A minibinder for the methyltransferase RlmH, followed substitution by substitution

The target is ribosomal RNA large subunit methyltransferase H from Alphaproteobacteria, an enzyme that methylates ribosomal RNA; the sequence used here may be one domain of it. The binder is a small protein of 85 residues. Every structure and every outcome described below was computed, not measured in a laboratory, so any effect on binding is a prediction.

Target sequence: MQLLILTTGKCRDAHLKALESQYLSRLPDNQWRVVIRELPDGDTPEEEASAQMVALAGVPMPGVRILLDEIGENVSSRELAGKFQNWQMDGVKAVAILIGGANGISKPVLSRVDWVWSLGKLTYPHQMVRLVLAEQLYRMHTIIAGHPYHRD

Starting binder sequence: SNREELREILFALLSPYASENQIDAVLEMVYFKFKEQGKDKIKLVFPVEDENGEEKKATLFVEFPSKDSDEVKSVVLELRPPDDN

The two are predicted to dock like this:
Amino acid sequence: MQLLILTTGKCRDAHLKALESQYLSRLPDNQWRVVIRELPDGDTPEEEASAQMVALAGVPMPGVRILLDEIGENVSSRELAGKFQNWQMDGVKAVAILIGGANGISKPVLSRVDWVWSLGKLTYPHQMVRLVLAEQLYRMHTIIAGHPYHRD
Amino acid sequence: SNREELREILFALLSPYASENQIDAVLEMVYFKFKEQGKDKIKLVFPVEDENGEEKKATLFVEFPSKDSDEVKSVVLELRPPDDN
Repeated sequence: MQLLILTTGKCRDAHLKALESQYLSRLPDNQWRVVIRELPDGDTPEEEASAQMVALAGVPMPGVRILLDEIGENVSSRELAGKFQNWQMDGVKAVAILIGGANGISKPVLSRVDWVWSLGKLTYPHQMVRLVLAEQLYRMHTIIAGHPYHRD
Repeated sequence: SNREELREILFALLSPYASENQIDAVLEMVYFKFKEQGKDKIKLVFPVEDENGEEKKATLFVEFPSKDSDEVKSVVLELRPPDDN
């Protein structure tokens, strides 16, 4: 299954990029094919929207399009793993996870996602959100695989 | 319809670089800016892939005659290399 990480803006911190890469490299390529795409940011959500919409339209079908946003549904690590396991069993080809820009998300983009997912109620810098997402994807994989990394 | 005519123009310009679904997303964003933002001169920036799978930065310019007419006046596509990291 392909994992498309769609980020609005660039990560300029080499240490955060290295940690992100370490978590993502632990995902087995034959189960999770990870692609990161950095989308142009702008001054408004509407300026950022065209790149986000084109990227979402490029998601292989059957696919799931997720917006990572604080207004989204908060789930446990086991609930997240259950969603990914069900998508694998249902023959989903790709899961795309969009991280919006600092100014939020436009209405067209919001109408095109299948699920709005929250990491919690706290606000994080975008570069930190990328790292946290990378760790959560690894944790999700370890739950599915029965690896003892995750503890309840 | 004027929307379908614009769709055909966008397909002719973008089909080497984008899927039909991506072209329809571009069309939707043109009409969002025209109808909901009241803009008759529209600029969209988005990544595409060329025939070799190389990423390019697309800038699309769409002009309508006025905010009240969607009979398209001009469509211009520029392709450039992606920005540096």

The starting design met the target with two elements, its second helix and its first strand. On the helix, Q22 hydrogen-bonded through its side chain to the backbone of target V54 and packed against V54, A57 and G58. A25 and E28 both lay on target M53, and E28 also formed a salt bridge with target R112. M29 filled a pocket of contacts with target A49, S50, M53 and P108, while F32 covered target E46 and P108. Further along, K33 hydrogen-bonded to the backbone of E46, and Q37 rested on the same residue. On the strand, L44 packed on target S50, V45 made a backbone hydrogen bond to S50, F46 lay on target A51 and V54, P47 touched A51, and E49 paired with target R37. At the far end of the chain, the backbone of D84 bonded to target K10. The surface being recognized was therefore mostly small and nonpolar, with charged residues around it.

The first candidate combined M29Q + E49Y, one substitution in the middle of the helix and one on the strand. The modelled interaction got much weaker, and the starting design remained the parent sequence. M29 had packed on target A49, S50, M53 and P108; Q29 gained a hydrogen bond to S50 but kept packing only on S50 and M53. Y49 still lay against target R37, though without the salt bridge that E49 had made. Nearby, A25 and E28 lost their packing on M53, and F32 its packing on E46. A likely reason is that a polar amide is a poor replacement for a nonpolar side chain facing A49 and P108, but the two substitutions were not separated.

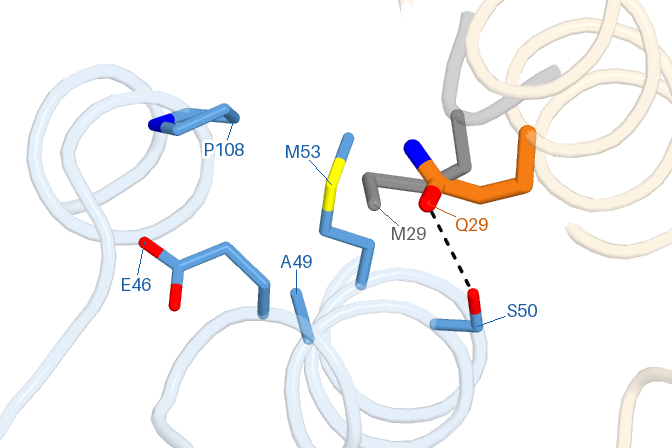
Close-up of M29Q, with the old side chain in gray, the new one in orange and target residues E46, A49, S50, M53 and P108 in blue. These views use one predicted model apiece and draw its polar contacts as dashes; the discussion ignores those that don't recur across predictions.

Next came A25D + L44P, which put an acid on the helix and a proline in the strand. The pair was predicted to be severely damaging, and the parent sequence stayed as it was. In the parent, the small A25 sat on target M53 and L44 packed on target S50. With both replaced, the model could not settle on a reliable docked arrangement, so no new contacts can be read for either residue. It is reasonable to infer that a charged group was unwelcome where alanine had met the nonpolar M53, but proline can also disturb a strand, and the shares of blame are unknown.

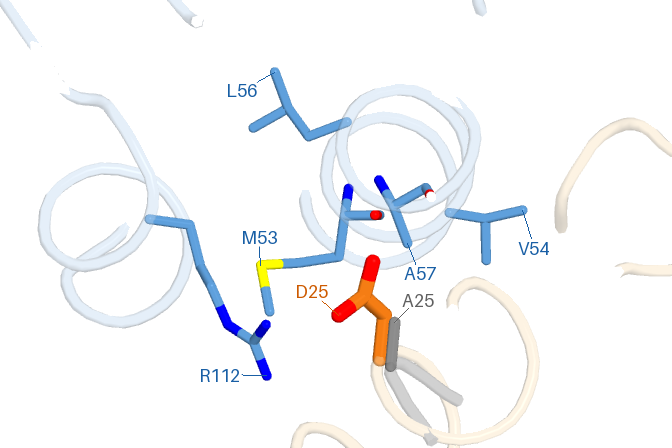
Close-up of A25D, laid onto the earlier design's pose, with target residues M53, V54, L56, A57 and R112.

The third candidate carried E28Q + L44Y. It was expected to be a far weaker binder than the starting design, which was retained. E28, on the helix, had packed on target M53 and held target R112 in a salt bridge; L44, on the strand, had covered target S50. Again the docked arrangement became too uncertain to interpret at either position. Glutamine is close to glutamate in size but has no charge, so the loss of attraction to the positive R112 probably contributed. How much of the drop came from the larger, aromatic Y44 cannot be told.

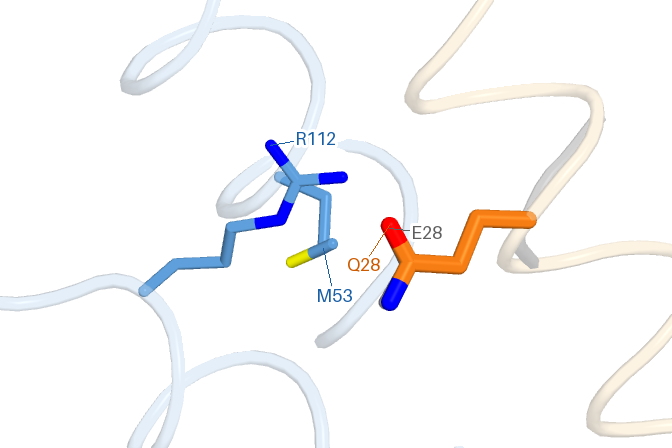
Close-up of E28Q, laid onto the earlier design's pose, with target residues M53 and R112.

F32Y + K57L changed an aromatic residue on the helix and a lysine on the second strand. Together they were expected to enhance affinity, and both were carried forward into a new parent sequence. F32 had packed on target E46 and P108; Y32 kept P108 and let go of E46. K57 had made no steady contact with the target, whereas L57 packed on target P40. The plainest inference is that a nonpolar side chain suits the nonpolar P40 better than a charged one, although the gain belongs to the pair and may owe something to Y32.

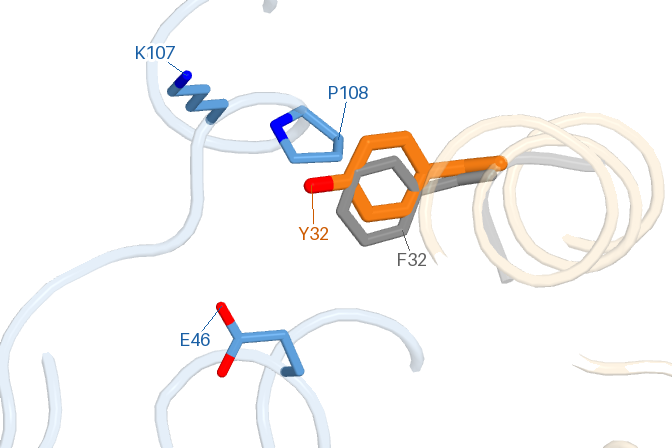
Close-up of F32Y, with target residues E46, K107 and P108.

On this new parent, the candidate N21D + L44A was tested. It was predicted to be tolerated, with binding about the same, so the parent sequence was kept. Residue 21, on the helix, only grazed target A57 as asparagine and did no more as aspartate. At 44, the shorter alanine merely came near target S50, where leucine had packed on it, and the neighboring V45 lost its backbone hydrogen bond to S50. M29 exchanged its contact with target M53 for one with E46, and K33 also came to rest on E46. These new contacts may have offset the losses.

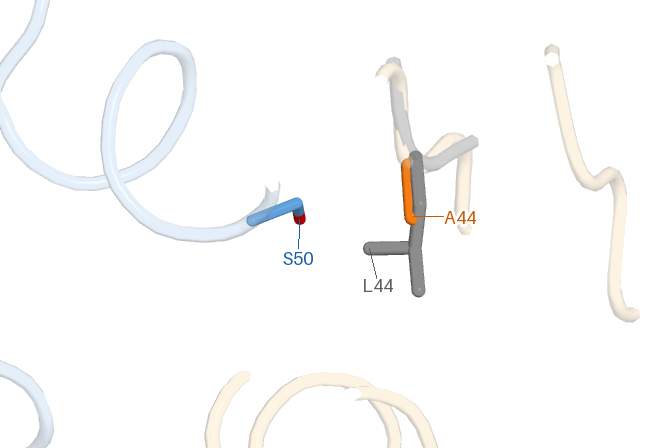
Close-up of L44A, with target residue S50.

L44V + F46W then altered two residues on the same strand. The modelled interaction became weaker, and the parent sequence was retained. V44 still packed on target S50. F46 had been lying on S50, A51 and V54; W46 kept A51 and V54 but lost S50. Other losses accompanied it: A25 left target M53, K33 no longer bonded to the backbone of E46, and V45 no longer bonded to S50. P47 gained a contact with target L39. One may infer that the larger ring of tryptophan fitted less well than phenylalanine among these small target residues, though V44 was changed at the same time.

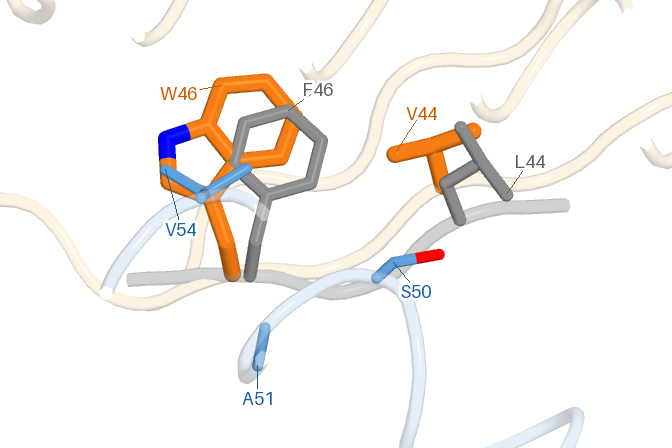
Close-up of F46W and L44V, with target residues S50, A51 and V54.

The candidate Q22Y + F46Q exchanged an amide for an aromatic ring on the helix, and an aromatic ring for an amide on the strand. It was predicted to be highly damaging and was not carried forward. In the parent, Q22 hydrogen-bonded to the backbone of target V54 and packed on V54, A57 and G58, while F46 covered S50, A51 and V54. No trustworthy docked arrangement emerged for the variant. Both substitutions disturbed groups that met V54, and tyrosine is much bulkier than glutamine, so crowding beside the small A57 and G58 is a plausible part of the explanation.

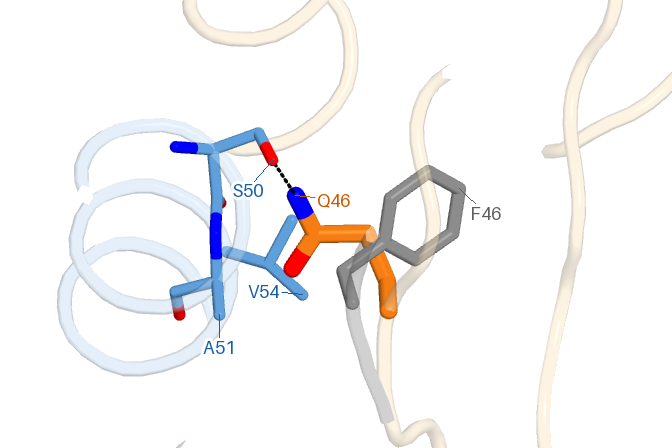
Close-up of F46Q, with target residues S50, A51 and V54.

With L44R + V45E, two adjacent nonpolar residues on the strand became charged. This candidate was expected to be a much weaker binder, and the parent sequence stood. L44 had packed on target S50; V45 had joined its backbone to that of A51 and also made a backbone hydrogen bond to S50. After the change, the model gave no dependable placement for either residue. Since the backbone is present in any amino acid, the new side chains are the likelier source of trouble, perhaps because charge replaced nonpolar surface, but the two effects cannot be divided.

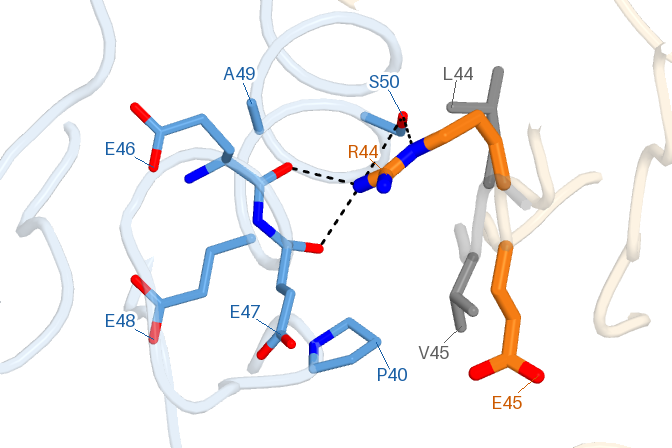
Close-up of L44R and V45E, with target residues P40, E46, E47, E48, A49 and S50.

A25G + P47N removed a methyl group from the helix and replaced the strand's proline with a polar residue. The result was predicted to reduce affinity, and neither substitution was kept. A25 had rested on target M53; G25 had no steady contact. P47 had packed on target A51; N47 hovered near R37, E38, L39, P40, A51 and V54 without settling firmly on any of them. F46 also lost its contact with S50. Asparagine's polarity probably gave it little to gain from the nonpolar residues in that group, while glycine simply had no side chain to offer M53.

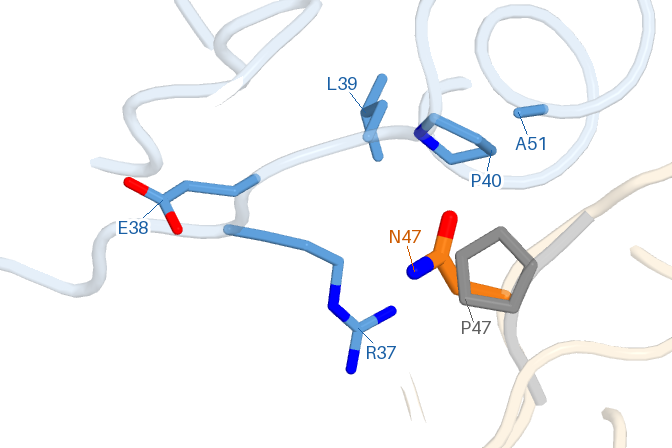
Close-up of P47N, with target residues R37, E38, L39, P40 and A51.

The tail of the binder was the subject of D84E + N85R. Binding was predicted to be essentially unchanged, so the parent sequence was left as it was. Residue 84 came close to target K10 without firm contact, both as aspartate and as the longer glutamate. Residue 85 was similarly loose beside target K10 and R12, both as asparagine and as arginine. With no steady contact lost or gained, a flat result is unsurprising. Even the added positive charge of R85, near two positive target residues, had no visible cost here.

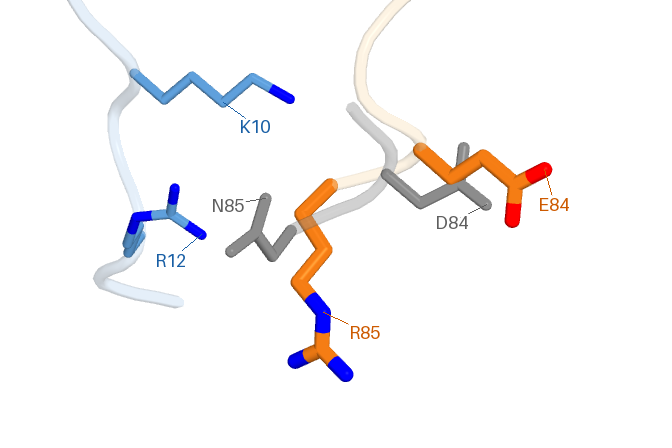
Close-up of N85R and D84E, with target residues K10 and R12.

V26I + F46Q paired a slightly larger nonpolar residue on the helix with another test of glutamine on the strand. The candidate was predicted to be weaker than the parent sequence, which was retained. V26 had only brushed target V54, and I26 packed on it. Q46 kept the contacts of F46 with S50, A51 and V54 and even added a hydrogen bond to S50. Yet K33 lost its bond to the backbone of E46, and V45 its backbone bond to S50. A polar amide is probably less at home than an aromatic ring against A51 and V54, so one extra hydrogen bond need not repay the exchange.

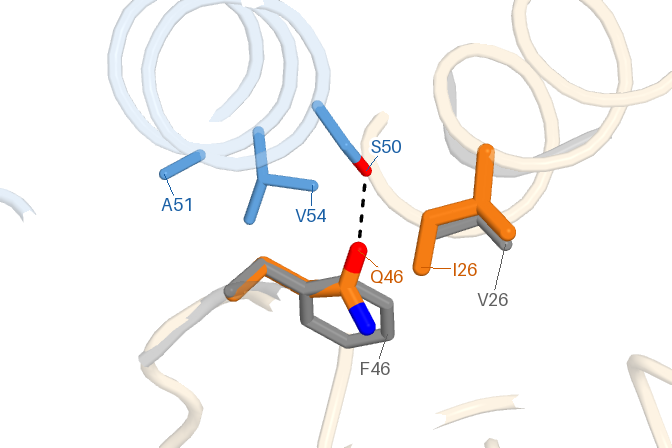
Close-up of F46Q and V26I, with target residues S50, A51 and V54.

In E28A + L57A, two side chains were cut back to alanine, one on the helix and one on the second strand. The modelled interaction got weaker, and the parent sequence kept both originals. E28 had formed a salt bridge with target R112; A28 was merely near it. L57, one of the substitutions carried forward earlier, had packed on target P40; A57 reached nothing steadily. M29 also lost its contact with S50. The likely cause is the joint loss of a charge pair and a nonpolar contact, in proportions this candidate does not reveal.

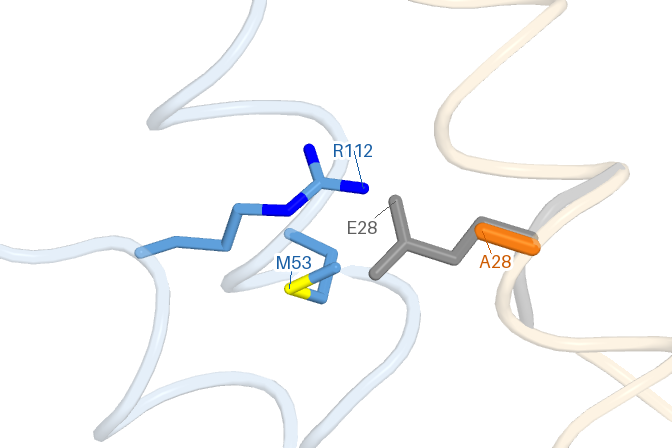
Close-up of E28A, with target residues M53 and R112.

M29F + F46I replaced one large nonpolar residue with another at two central positions. Despite that similarity, the pair was predicted to be strongly damaging, and it was set aside. F29 still packed on target A49, S50, M53 and P108, exactly the residues M29 had touched. I46 held S50 and V54 but lost A51. P47 gained V54, and E55 formed a salt bridge with R37, while A25 lost M53 and K33 its bond to the backbone of E46. These contacts do not account for so large a drop.

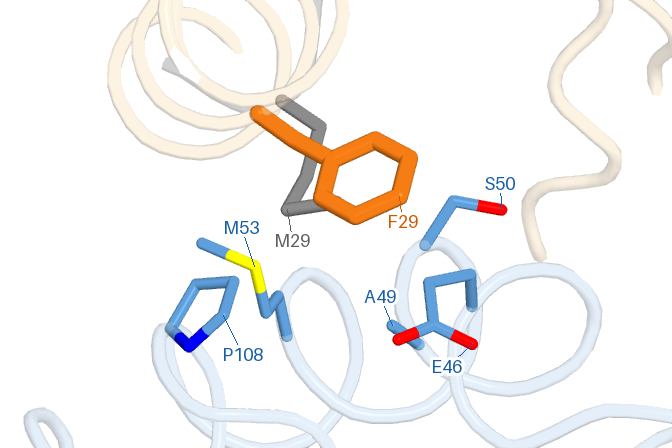
Close-up of M29F, with target residues E46, A49, S50, M53 and P108.

The candidate E28R + E49D reversed a charge on the helix and shortened an acid on the strand. It was expected to be a weaker binder, and the parent sequence remained. E28 had been paired with target R112. R28 packed on that residue but placed one positive charge close to another, and this repulsion is the probable reason for the loss. D49, by contrast, formed a salt bridge with target R37, which E49 in this parent had only approached. P47 also gained L39, while A25 lost M53 and F46 lost S50. The new pairing at R37 did not rescue the candidate.

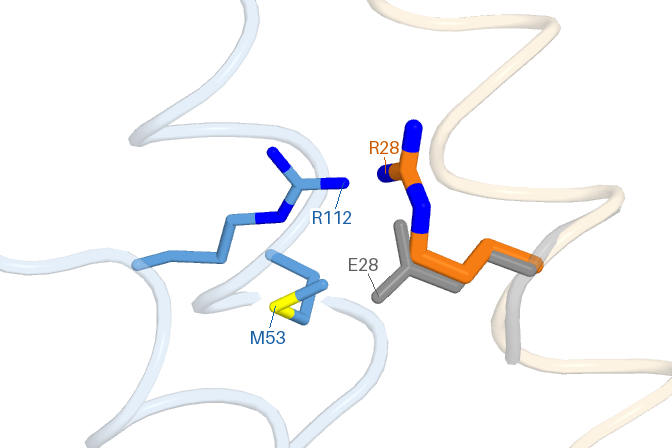
Close-up of E28R, with target residues M53 and R112.

V26I + Q37K made two changes on the helix, the second near its end. Binding was predicted to stay about level, and the parent sequence was not altered. I26 again packed on target V54, which V26 had barely reached. Q37 had lain loosely beside target E46; K37 packed on it and formed a salt bridge, and K33 also came to rest on E46. Against this, M29 lost its contact with S50. The opposite charges of K37 and E46 explain the new pairing, but it brought no predicted net benefit.

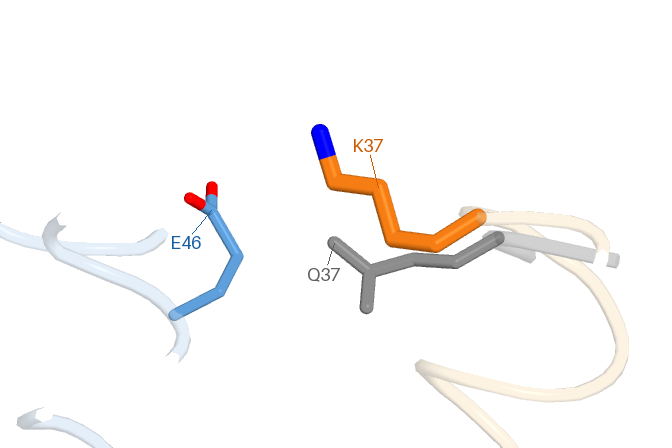
Close-up of Q37K, with target residue E46.

K33R + N85Q kept the positive charge on the helix and lengthened an amide in the tail. This pair, too, was predicted to be tolerated, with no clear change, and the parent sequence was kept. K33 had bonded to the backbone of target E46, but R33 found no steady contact. N85 had been close to target K10 and R12, and Q85 was in touch with neither. Losing these contacts without a predicted penalty suggests that they contributed little to the computed binding.

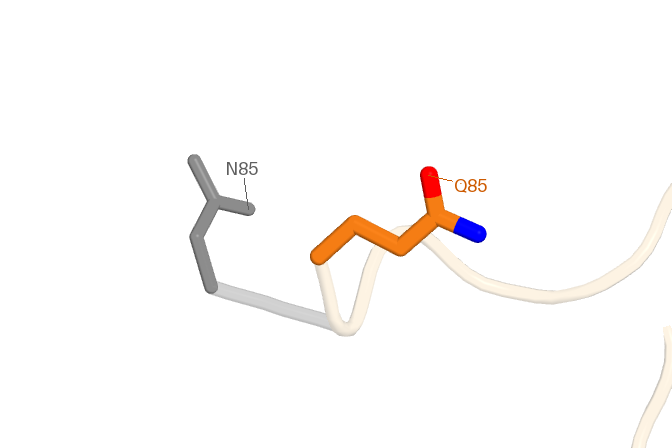
Close-up of N85Q, with the old binder laid onto the new pose and no target residue close enough to be drawn.

A25M + L44V enlarged a small residue on the helix and trimmed a larger one on the strand. The modelled interaction became much weaker, so neither was carried forward. M25 touched more of the target than A25 had, packing on V54 and A57 as well as M53. V44, however, only skirted S50, where L44 had packed. M29 lost A49 and P108, and K33 its bond to the backbone of E46. The bulk of M25 may have displaced its neighbors, making its own added contacts a poor bargain.

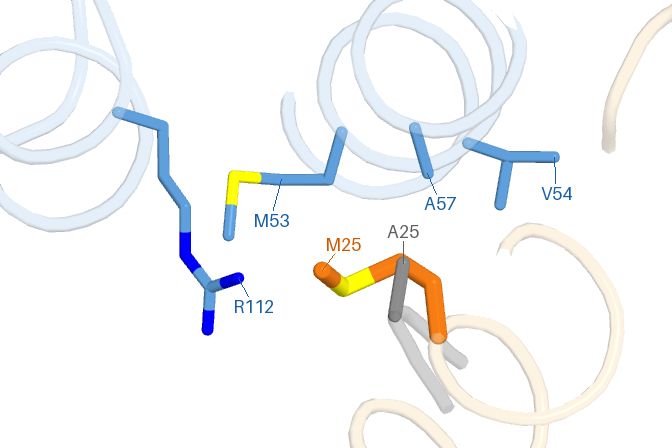
Close-up of A25M, with target residues M53, V54, A57 and R112.

A18L + P47L placed leucine in the loop before the second helix and on the first strand. The pair was predicted to be advantageous, and both substitutions were carried forward. A18 had made no steady contact, whereas L18 packed on target V54. P47 had lain on target A51; L47 instead reached R37, L39 and P40. V45 gained packing on P40, while F46 gave up S50. Larger nonpolar side chains probably made better use of V54, L39 and P40, though the contributions of the two leucines were not separated.

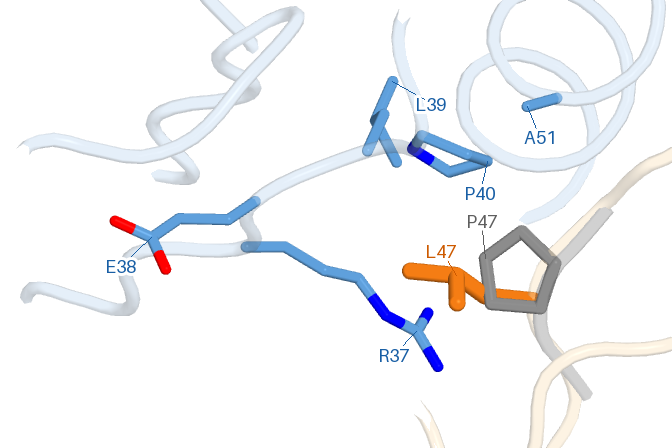
Close-up of P47L, with target residues R37, E38, L39, P40 and A51.

That candidate was the best overall. It differed from the starting design by A18L, F32Y, P47L and K57L, and was predicted to be a far stronger binder, with a confidently modelled interface. Besides the contacts already described, E55 paired with target R37, and the backbones of D83 and N85 bonded to target K10 and R12.

Final binder sequence: SNREELREILFALLSPYLSENQIDAVLEMVYYKFKEQGKDKIKLVFLVEDENGEEKLATLFVEFPSKDSDEVKSVVLELRPPDDN

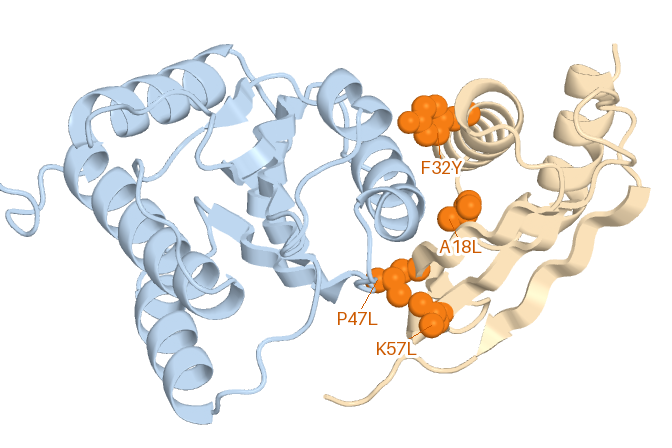
The whole final complex, with the target in pale blue, the binder in pale orange and the side chains that differ from the start as orange spheres.

Taken together, the predictions favor a binder that lays nonpolar side chains over two patches of this target. The first runs through A49, S50, A51, M53, V54 and P108. Here M29 and F46 were the best residues tried: glutamine or phenylalanine at 29, and tryptophan, glutamine or isoleucine at 46, all appeared in weaker candidates, though always with a partner. Position 25 favors a small residue, since aspartate, glycine and methionine each accompanied a loss. The second patch is L39 and P40, where leucines at 47 and 57 appeared in the improved pairs; asparagine at 47 and alanine at 57 appeared in weaker ones. Leucine at 18 adds a nonpolar contact with V54, and tyrosine at 32 is compatible with P108.

Charge matters most clearly beside R112, where an acid at 28 is favored: neutral and positive replacements all came with weaker predictions. Q22 is best left alone, although its only test was shared with F46Q. Position 44 is less strict. Alanine was tolerated there in one pair, while proline, tyrosine and arginine appeared only in badly weakened ones. The helix end near E46 and the tail near K10 and R12 accepted the changes tried without gain, so they look like poor places to seek improvement. What to avoid, then, is polarity or charge against the nonpolar patches, extra bulk at 25, and the loss of negative charge facing R112. A new contact is not enough by itself: several candidates gained one and were still predicted to bind less well.